# Fitting a helical minibinder to SlyA

The target was SlyA, a transcriptional regulator from Eubacteriales: MNFTFHYLLMANHLMLQKQLFNNIKDLKLTLGQPKVLDYLRENNGAMQKDIAKGCHIEPASLSTILNGMEKNGFITRNTDKQSRRNINIFMTEKGKKICEQIKQEFIEIESKALLHFSKEEIEQLTEYMMKIYNNLEERS

The starting binder had 64 residues: HSESDEESSAEDEALIRQLFAEISALFDRLDNGDGSLSYEEIEEIFDEMERLFDEIKEIWEANQ

The two are predicted to dock like this:
């Protein structure tokens, strides 16, 4: 086997993304919407600028994603007439239900990817992934 | 040891790097898509990435 770390990282990411897309397309979601819903699960009422930062989504792309989510009834915007910069994004009850369905899809996808791993092996893998994350996050 | 063998290996490495860059750009389109990508367009992006990964794999298999 001659697969490099880089190849495996990107190929595994592709396969997970494709599986997620296949599982959620019947829910009328785009790939960007699950990211936003997951962020709002822990940050309900966040400002749009903070969602863009937290999800690593370009602001123009996020604006379009939020428009689609609002049209589908997953979120509402609470804008103060005195400040257009103060746009807070809230999940609706429909949004919360979809967010839970997406979470279950992630659990299922991860279970398939981690099939035949022991709990100890998963913990070790997570520790290795955290080391990589920390190395890449260190800027110098 | 032939220079043609060394040049061929260097060319393969450069091609692999280019293929990874193309794959990365396709991931960026999916991650930064504005929600206007149709499901067909998304499927086409996945298919293109799979072709690029297969090309990298073929280069590695040929170098074994």
């Amino acid at each position: 086997m001659n697969f490099t770390f880089h190849y495996l990282l990107m190929a595994n990411h592709l396969m997970l993304q494709k599986q997620l897309f296949n599982n959620i397309k019947d829910l009328k979601l785009t790939l960007g919407q699950p990211k936003v819903l997951d962020y709002l699960r822990e940050n309900n009422g966040a400002m749009q600028k903070d969602i863009a930062k937290g999800c690593h989504i370009e602001p123009a792309s996020l604006s379009t994603i939020l428009n689609g989510m609002e049209k589908n009834g997953f979120i509402t915007r609470n804008t103060d007439k005195q400040s257009r910069r103060n746009i807070n994004i809230f999940m609706t009850e429909k949004g919360k239900k979809i967010c839970e369905q997406i979470k279950q899809e992630f659990i299922e996808i991860e279970s398939k990817a981690l099939l035949h791993f022991s709990k100890e092996e998963i913990e070790q893998l997570t520790e290795y992934m955290m080391k990589i994350y920390n190395n890449l996050e260190e800027r110098s | 040891h032939s220079e043609s063998d060394e040049e061929s290996s260097a060319e393969d490495e450069a091609l692999i790097r280019q293929l990874f860059a193309e794959i990365s750009a396709l991931f960026d389109r999916l991650d930064n898509g504005d929600g206007s990508l149709s499901y067909e367009e998304i499927e086409e992006i996945f298919d293109e990435m799979e072709r690029l990964f297969d090309e990298i794999k073929e280069i590695w298999e040929a170098n074994q």

The site ran along SlyA's first helix, from Tyr7, Met10 and Leu14 to Lys18, Phe21 and Lys25, and took in the loop around Leu31. The binder met it with two helices and their connecting loop.

All structures and binding outcomes here came from computation, not measurement. Each variant was built on, and compared with, the best design so far, called the parent.

## The loop and the helical faces

The first variant, Asp34Phe with Ile56Leu, was flagged as probably looser than the parent. The binder's Asp34 had rested against SlyA's Thr64, and Ile56 against its Tyr7. The variant could not be placed reliably, so its contacts offered no explanation, though a large nonpolar ring may have suited the loop poorly.

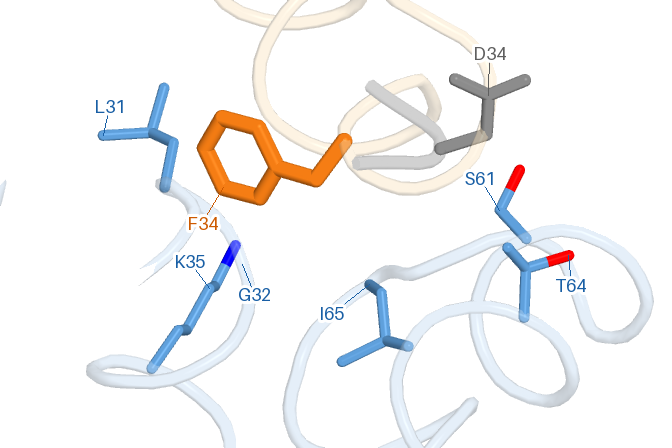
Asp34Phe near SlyA's Leu31, Gly32 and Thr64, with the old side chain gray, the new one orange and target residues blue. Each close-up shows one of several predicted models, with close polar atoms joined by dashes; the text goes by what most predictions agree on, which may be fewer bonds.

All told, the Glu43Arg, Glu50Arg and Lys57Arg variant was predicted to bind far more weakly. The binder's glutamates had formed salt bridges with SlyA's Lys25 and Lys18, respectively, while Lys57 lay against its Phe3. No trustworthy pose emerged, but placing positive charges opposite both lysines was a plausible cause.

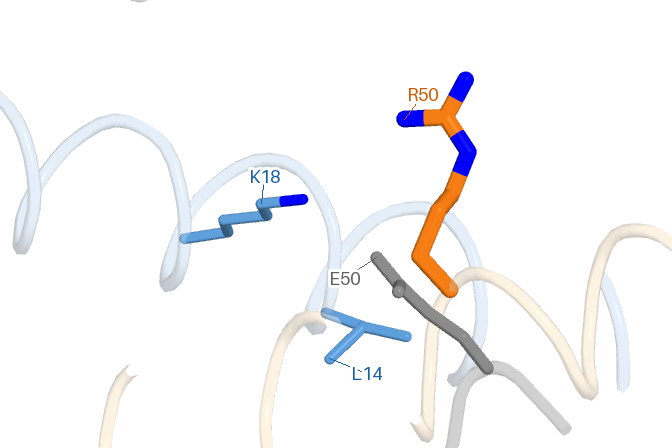
Glu50Arg beside SlyA's Leu14 and Lys18.

With Ile23Gly and Phe46Val applied, binding was expected to go down. The binder's Ile23 had covered SlyA's Met10, and Phe46 had spanned its Leu14, Gln17, Lys18 and Phe21. The new arrangement was uncertain, but both substitutions removed nonpolar bulk, and glycine tends to destabilize helices.

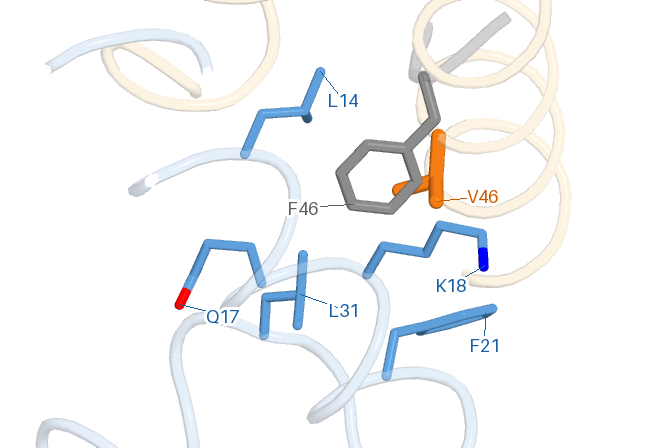
Phe46Val among SlyA's Leu14, Gln17, Lys18 and Phe21.

Taken as a pair, Asp31Asn and Ile56Gly gave a model that suggested looser binding. The binder's Asp31 had hydrogen-bonded to SlyA's Gln17, which asparagine could in principle also do, whereas glycine left no side chain to meet the target's Tyr7. Without a dependable pose, the cause stayed open.

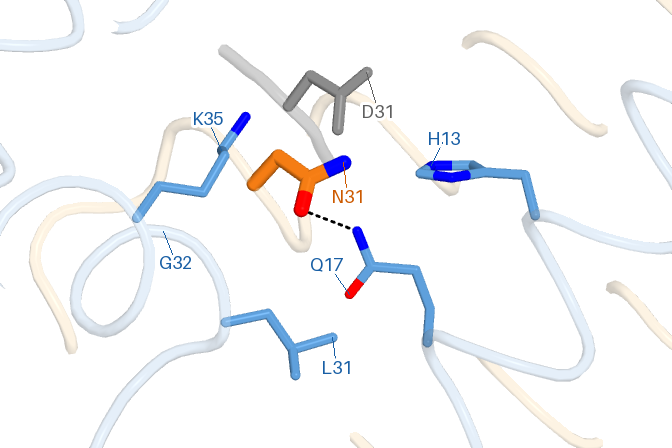
Asp31Asn near SlyA's His13, Gln17 and Lys35.

Here Ile23Leu, Glu43Arg and Lys57Leu kept predicted binding about steady. On the binder, Leu23 only grazed SlyA's Met10, and Arg43 gave up the contacts with its Phe21 and Lys25. Meanwhile, Leu57 reached the target's Tyr7 as well as Phe3, and the binder's Asp34 gained hydrogen bonds to SlyA's loop. Gains may have offset losses, and the starting design remained the parent.

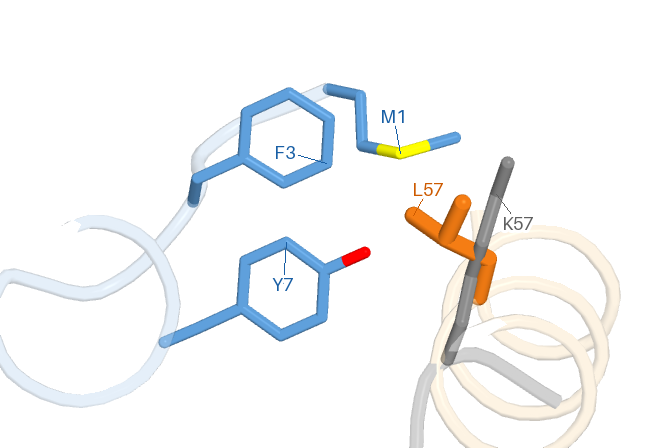
Lys57Leu beside SlyA's Phe3 and Tyr7.

## Around SlyA's Phe21 and Leu31

Asp34Ser with Tyr39Asp was flagged as probably tighter than the parent. The binder's Ser34 left SlyA's Thr64 to sit against Leu31 and hydrogen-bond to the Gly32 backbone. Asp39 kept the tyrosine's contact with the target's Phe21, but lost those with Lys25 and the Leu29 backbone. Smaller side chains may have let this end settle better, and both were carried forward.

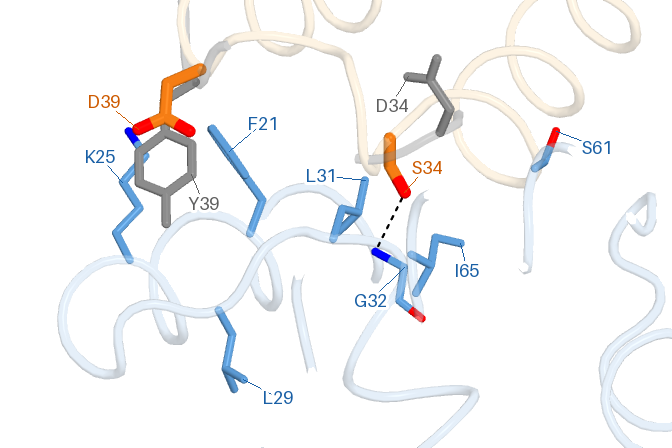
Tyr39Asp and Asp34Ser near SlyA's Phe21, Lys25, Leu31 and Gly32.

Overall, the Phe20Leu, Phe46Met and Asn63His variant bound more weakly in the prediction. The binder's Leu20 retained SlyA's Tyr7 but lost His6 and Met10. Met46 kept the ring's partners, and position 63 had no lasting contact before or after. Thinner coverage at position 20 may have mattered, as may the loss of Ser34's bond to the target's Gly32.

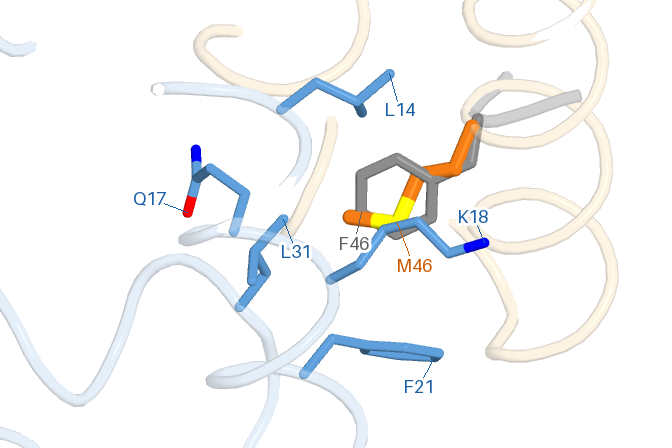
Phe46Met among SlyA's Leu14, Gln17, Lys18 and Phe21.

When Asn32Gln and Phe46Tyr were applied, computed binding went down. The binder's Tyr46 preserved its packing and added a hydrogen bond to SlyA's Gln17 backbone. However, the longer Gln32 lost asparagine's bond to the target's Glu58 backbone, and Ser34 again let go of Gly32. A new hydrogen bond did not guarantee a better interface.

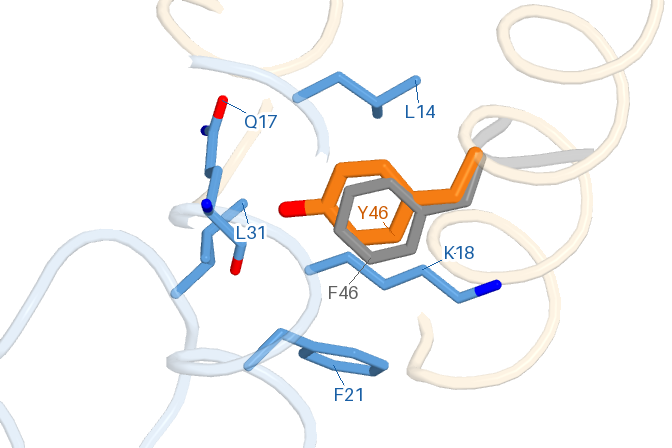
Phe46Tyr beside SlyA's Leu14, Gln17, Lys18 and Phe21.

Taken together, Asn32Glu, Glu43Lys and Phe53Leu were modelled as likely to bind less tightly. The binder's Glu32 held SlyA's Ser61 but left Glu58, perhaps through charge repulsion, and Lys43 lost the target's Phe21 and Lys25. Leu53 still met the target's Tyr7, Met10, Ala11 and Leu14, making the charge changes the likelier suspects.

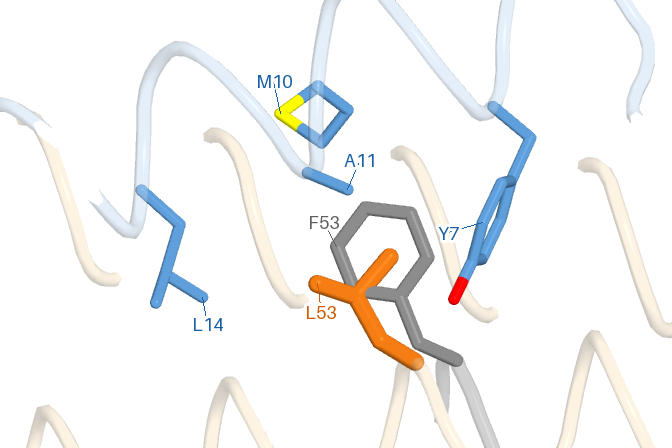
Phe53Leu among SlyA's Tyr7, Met10, Ala11 and Leu14.

## The loop and SlyA's N-terminal end

Here Ser34Asp and Trp60Thr raised predicted binding, and the variant became the parent. The binder's restored aspartate hydrogen-bonded to SlyA's Thr30 and the backbone of Leu31 and Gly32, and leaned on Ile65. Thr60 surrendered tryptophan's packing against the target's Phe3 and Tyr7, merely brushing Met1 and Asn2. A carboxylate suits exposed backbone amides, which may explain the gain, although neither substitution was tested alone.

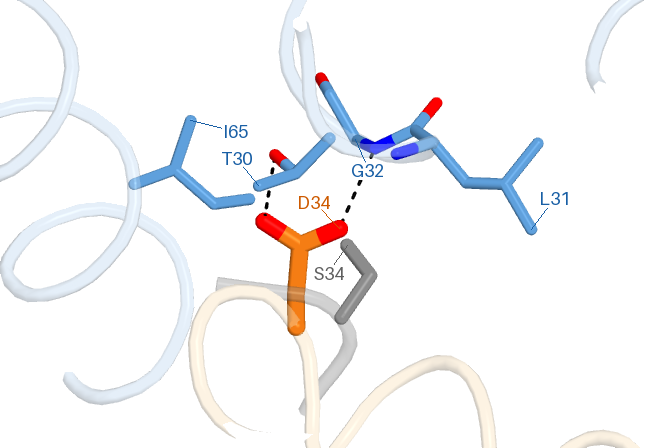
Ser34Asp beside SlyA's Thr30, Leu31, Gly32 and Ile65.

Ile23Val, Met49Gln and Phe53Leu were flagged as probably tighter, and all were kept. Each binder position retained its target partners: Met10 for Val23, Leu14 for Gln49, and the patch from Tyr7 to Leu14 for Leu53. The binder's Lys57 also picked up SlyA's Tyr7. Such similar contacts did not explain the gain, though slimmer side chains may have fitted more comfortably.

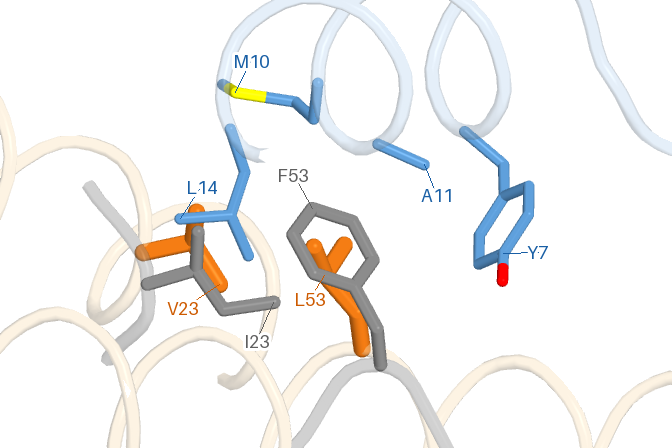
Phe53Leu and Ile23Val against SlyA's Tyr7, Met10, Ala11 and Leu14.

All told, the Val23Ala and Glu61Val variant was predicted to bind much more weakly. The binder's Ala23 scarcely reached SlyA's Met10, while Val61 touched Met1 as glutamate had. Farther off, the binder's Asn32 lost its bond to the target's Ser61, and Asp34 its bonds to Thr30 and Gly32. Alanine was perhaps too short to support the same seating.

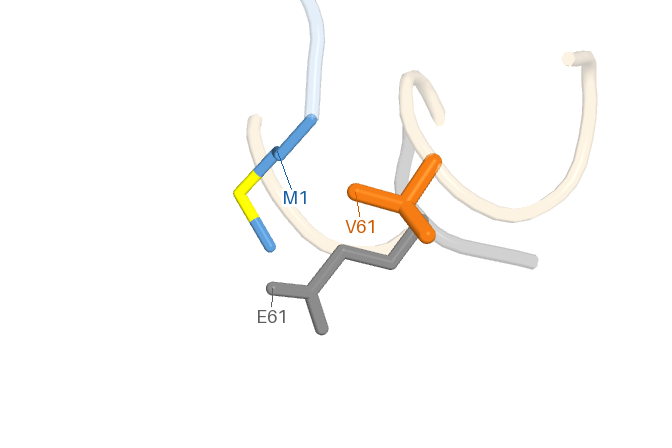
Glu61Val beside SlyA's Met1.

## Along SlyA's first helix and the neighboring loop

With Phe20Leu and Phe46Met applied to this parent, computed binding stayed about flat, and neither was kept. This time the binder's Leu20 retained SlyA's His6, Tyr7 and Met10, and Met46 matched all of phenylalanine's partners. Neither position seemed to require a ring. The earlier, weaker result involved both Asn63His and a different parent, so either could account for the difference.

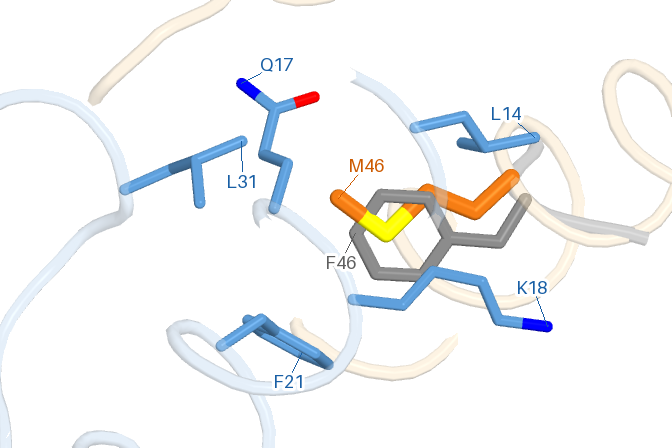
Phe46Met among SlyA's Leu14, Gln17, Lys18, Phe21 and Leu31.

As a pair, Phe27Tyr and Asp34Val looked likely, in the model, to bind far less tightly. The binder's Tyr27 hydrogen-bonded to SlyA's His13 and the Met10 backbone, but lost phenylalanine's contact with Leu14. Val34 kept only the target's Ile65, its side chain unable to hydrogen-bond to the loop. Each substitution arguably brought the wrong polarity for its surroundings.

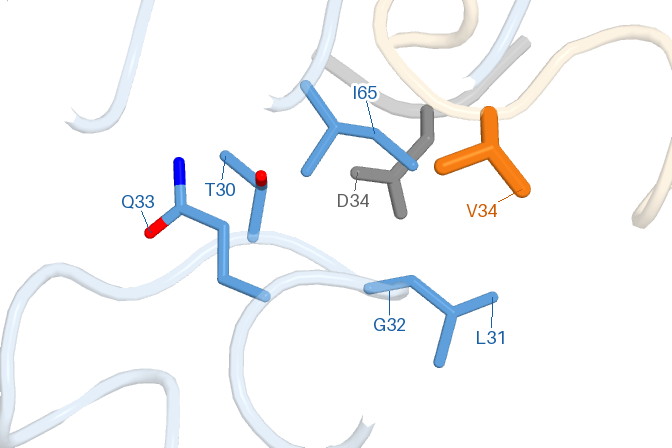
Asp34Val beside SlyA's Thr30, Leu31, Gly32 and Ile65.

Here Phe27Gln, Leu30Phe and Glu43Asp lowered predicted binding sharply. The binder's Gln27 traded packing on SlyA's Met10, His13 and Leu14 for a hydrogen bond to Gln17. Phe30 pressed on the target's Gln17 and Leu31, which leucine had only skimmed, and Asp43 kept the Lys25 salt bridge but lost Phe21. With the binder's Phe46 also leaving Leu14, poorer nonpolar coverage was a reasonable explanation.

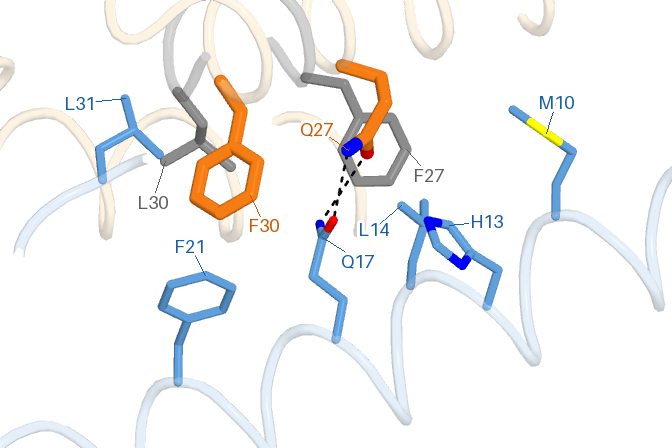
Phe27Gln and Leu30Phe near SlyA's Met10, His13, Leu14, Gln17 and Leu31.

Phe27Ser, Gly35Leu and Glu50Met were flagged as probably far looser. The binder's Ser27 made only glancing contact with SlyA's Leu14, and Met50 forfeited the Lys18 salt bridge. Leu35 settled against the target's Thr30, but neighboring Asp34 lost its hold on Thr30, Gly32 and Ile65. Replacing a flexible glycine may have reshaped the loop, compounding the missing ring and charge.

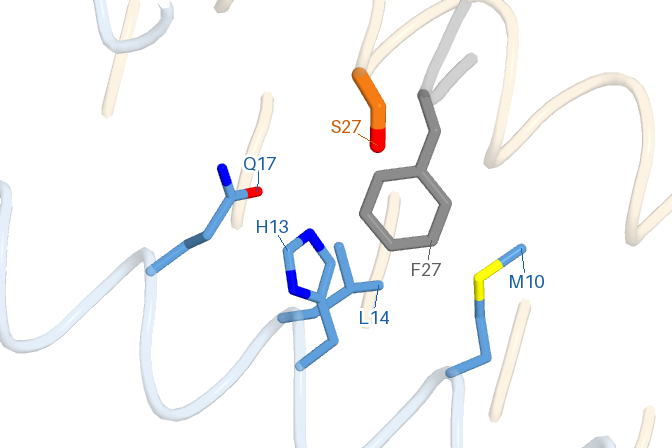
Phe27Ser facing SlyA's Met10, His13, Leu14 and Gln17.

Overall, the Val23Asp and Gln64Asn variant was computed to bind far more weakly. The binder's Asp23 still touched SlyA's Met10, but put a charge against a nonpolar side chain, which was probably costly. The shorter Asn64 lost glutamine's bond to the target's Asn2 backbone. The binder's Asn32 and Asp34 also shed hydrogen bonds.

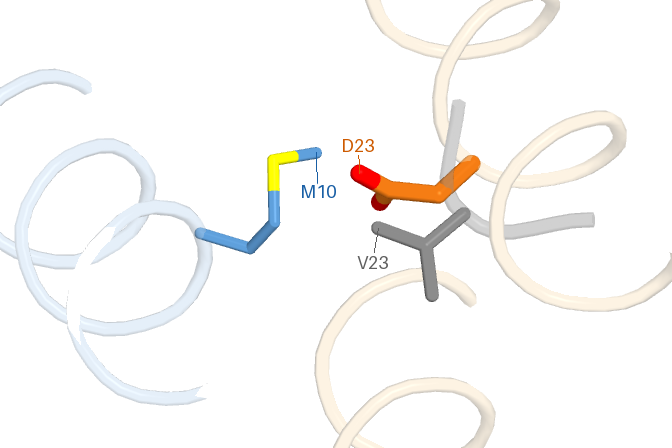
Val23Asp beside SlyA's Met10.

## What SlyA wants from a binder

The best design carried Ile23Val, Tyr39Asp, Met49Gln, Phe53Leu and Trp60Thr, with position 34 back at aspartate. It had a confidently modelled interface and was predicted to bind far better than the start.

Its sequence was: HSESDEESSAEDEALIRQLFAEVSALFDRLDNGDGSLSDEEIEEIFDEQERLLDEIKEITEANQ

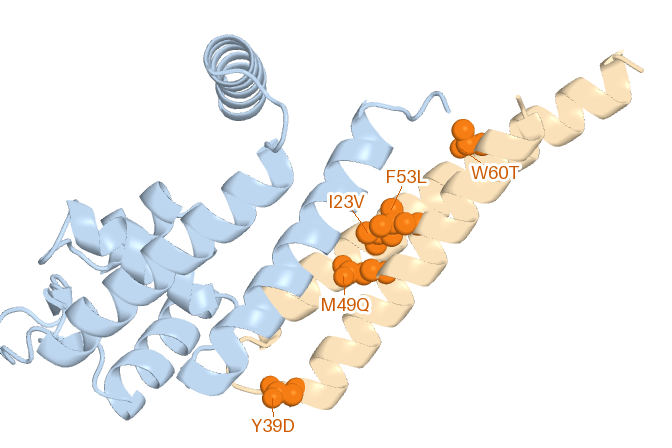
The final complex, with SlyA pale blue, the binder pale orange and side chains that differ from the start as orange spheres.

The predictions favored nonpolar coverage of SlyA's first helix by binder positions 20, 23, 27, 46 and 53. Phenylalanine belonged at 27, since every variant replacing it fared far worse, though always alongside other substitutions. Position 23 suited a medium nonpolar side chain such as valine, and 53 suited leucine. Leucine at 20 and methionine at 46 could stand in for phenylalanine in the final background, and large aromatics at 39 and 60 proved dispensable.

Around that core, the models favored short polar side chains: the binder's Asp34 against SlyA's Thr30 to Gly32 loop, and Asn32 against its Ser61. The binder's Glu43 and Glu50 complemented the target's Lys25 and Lys18, although losing the Lys25 pairing was tolerated once.

The predictions argued against tiny or charged residues at binder position 23, nonpolar residues at 34, reversing both glutamate charges together, and trading nonpolar packing for an extra hydrogen bond.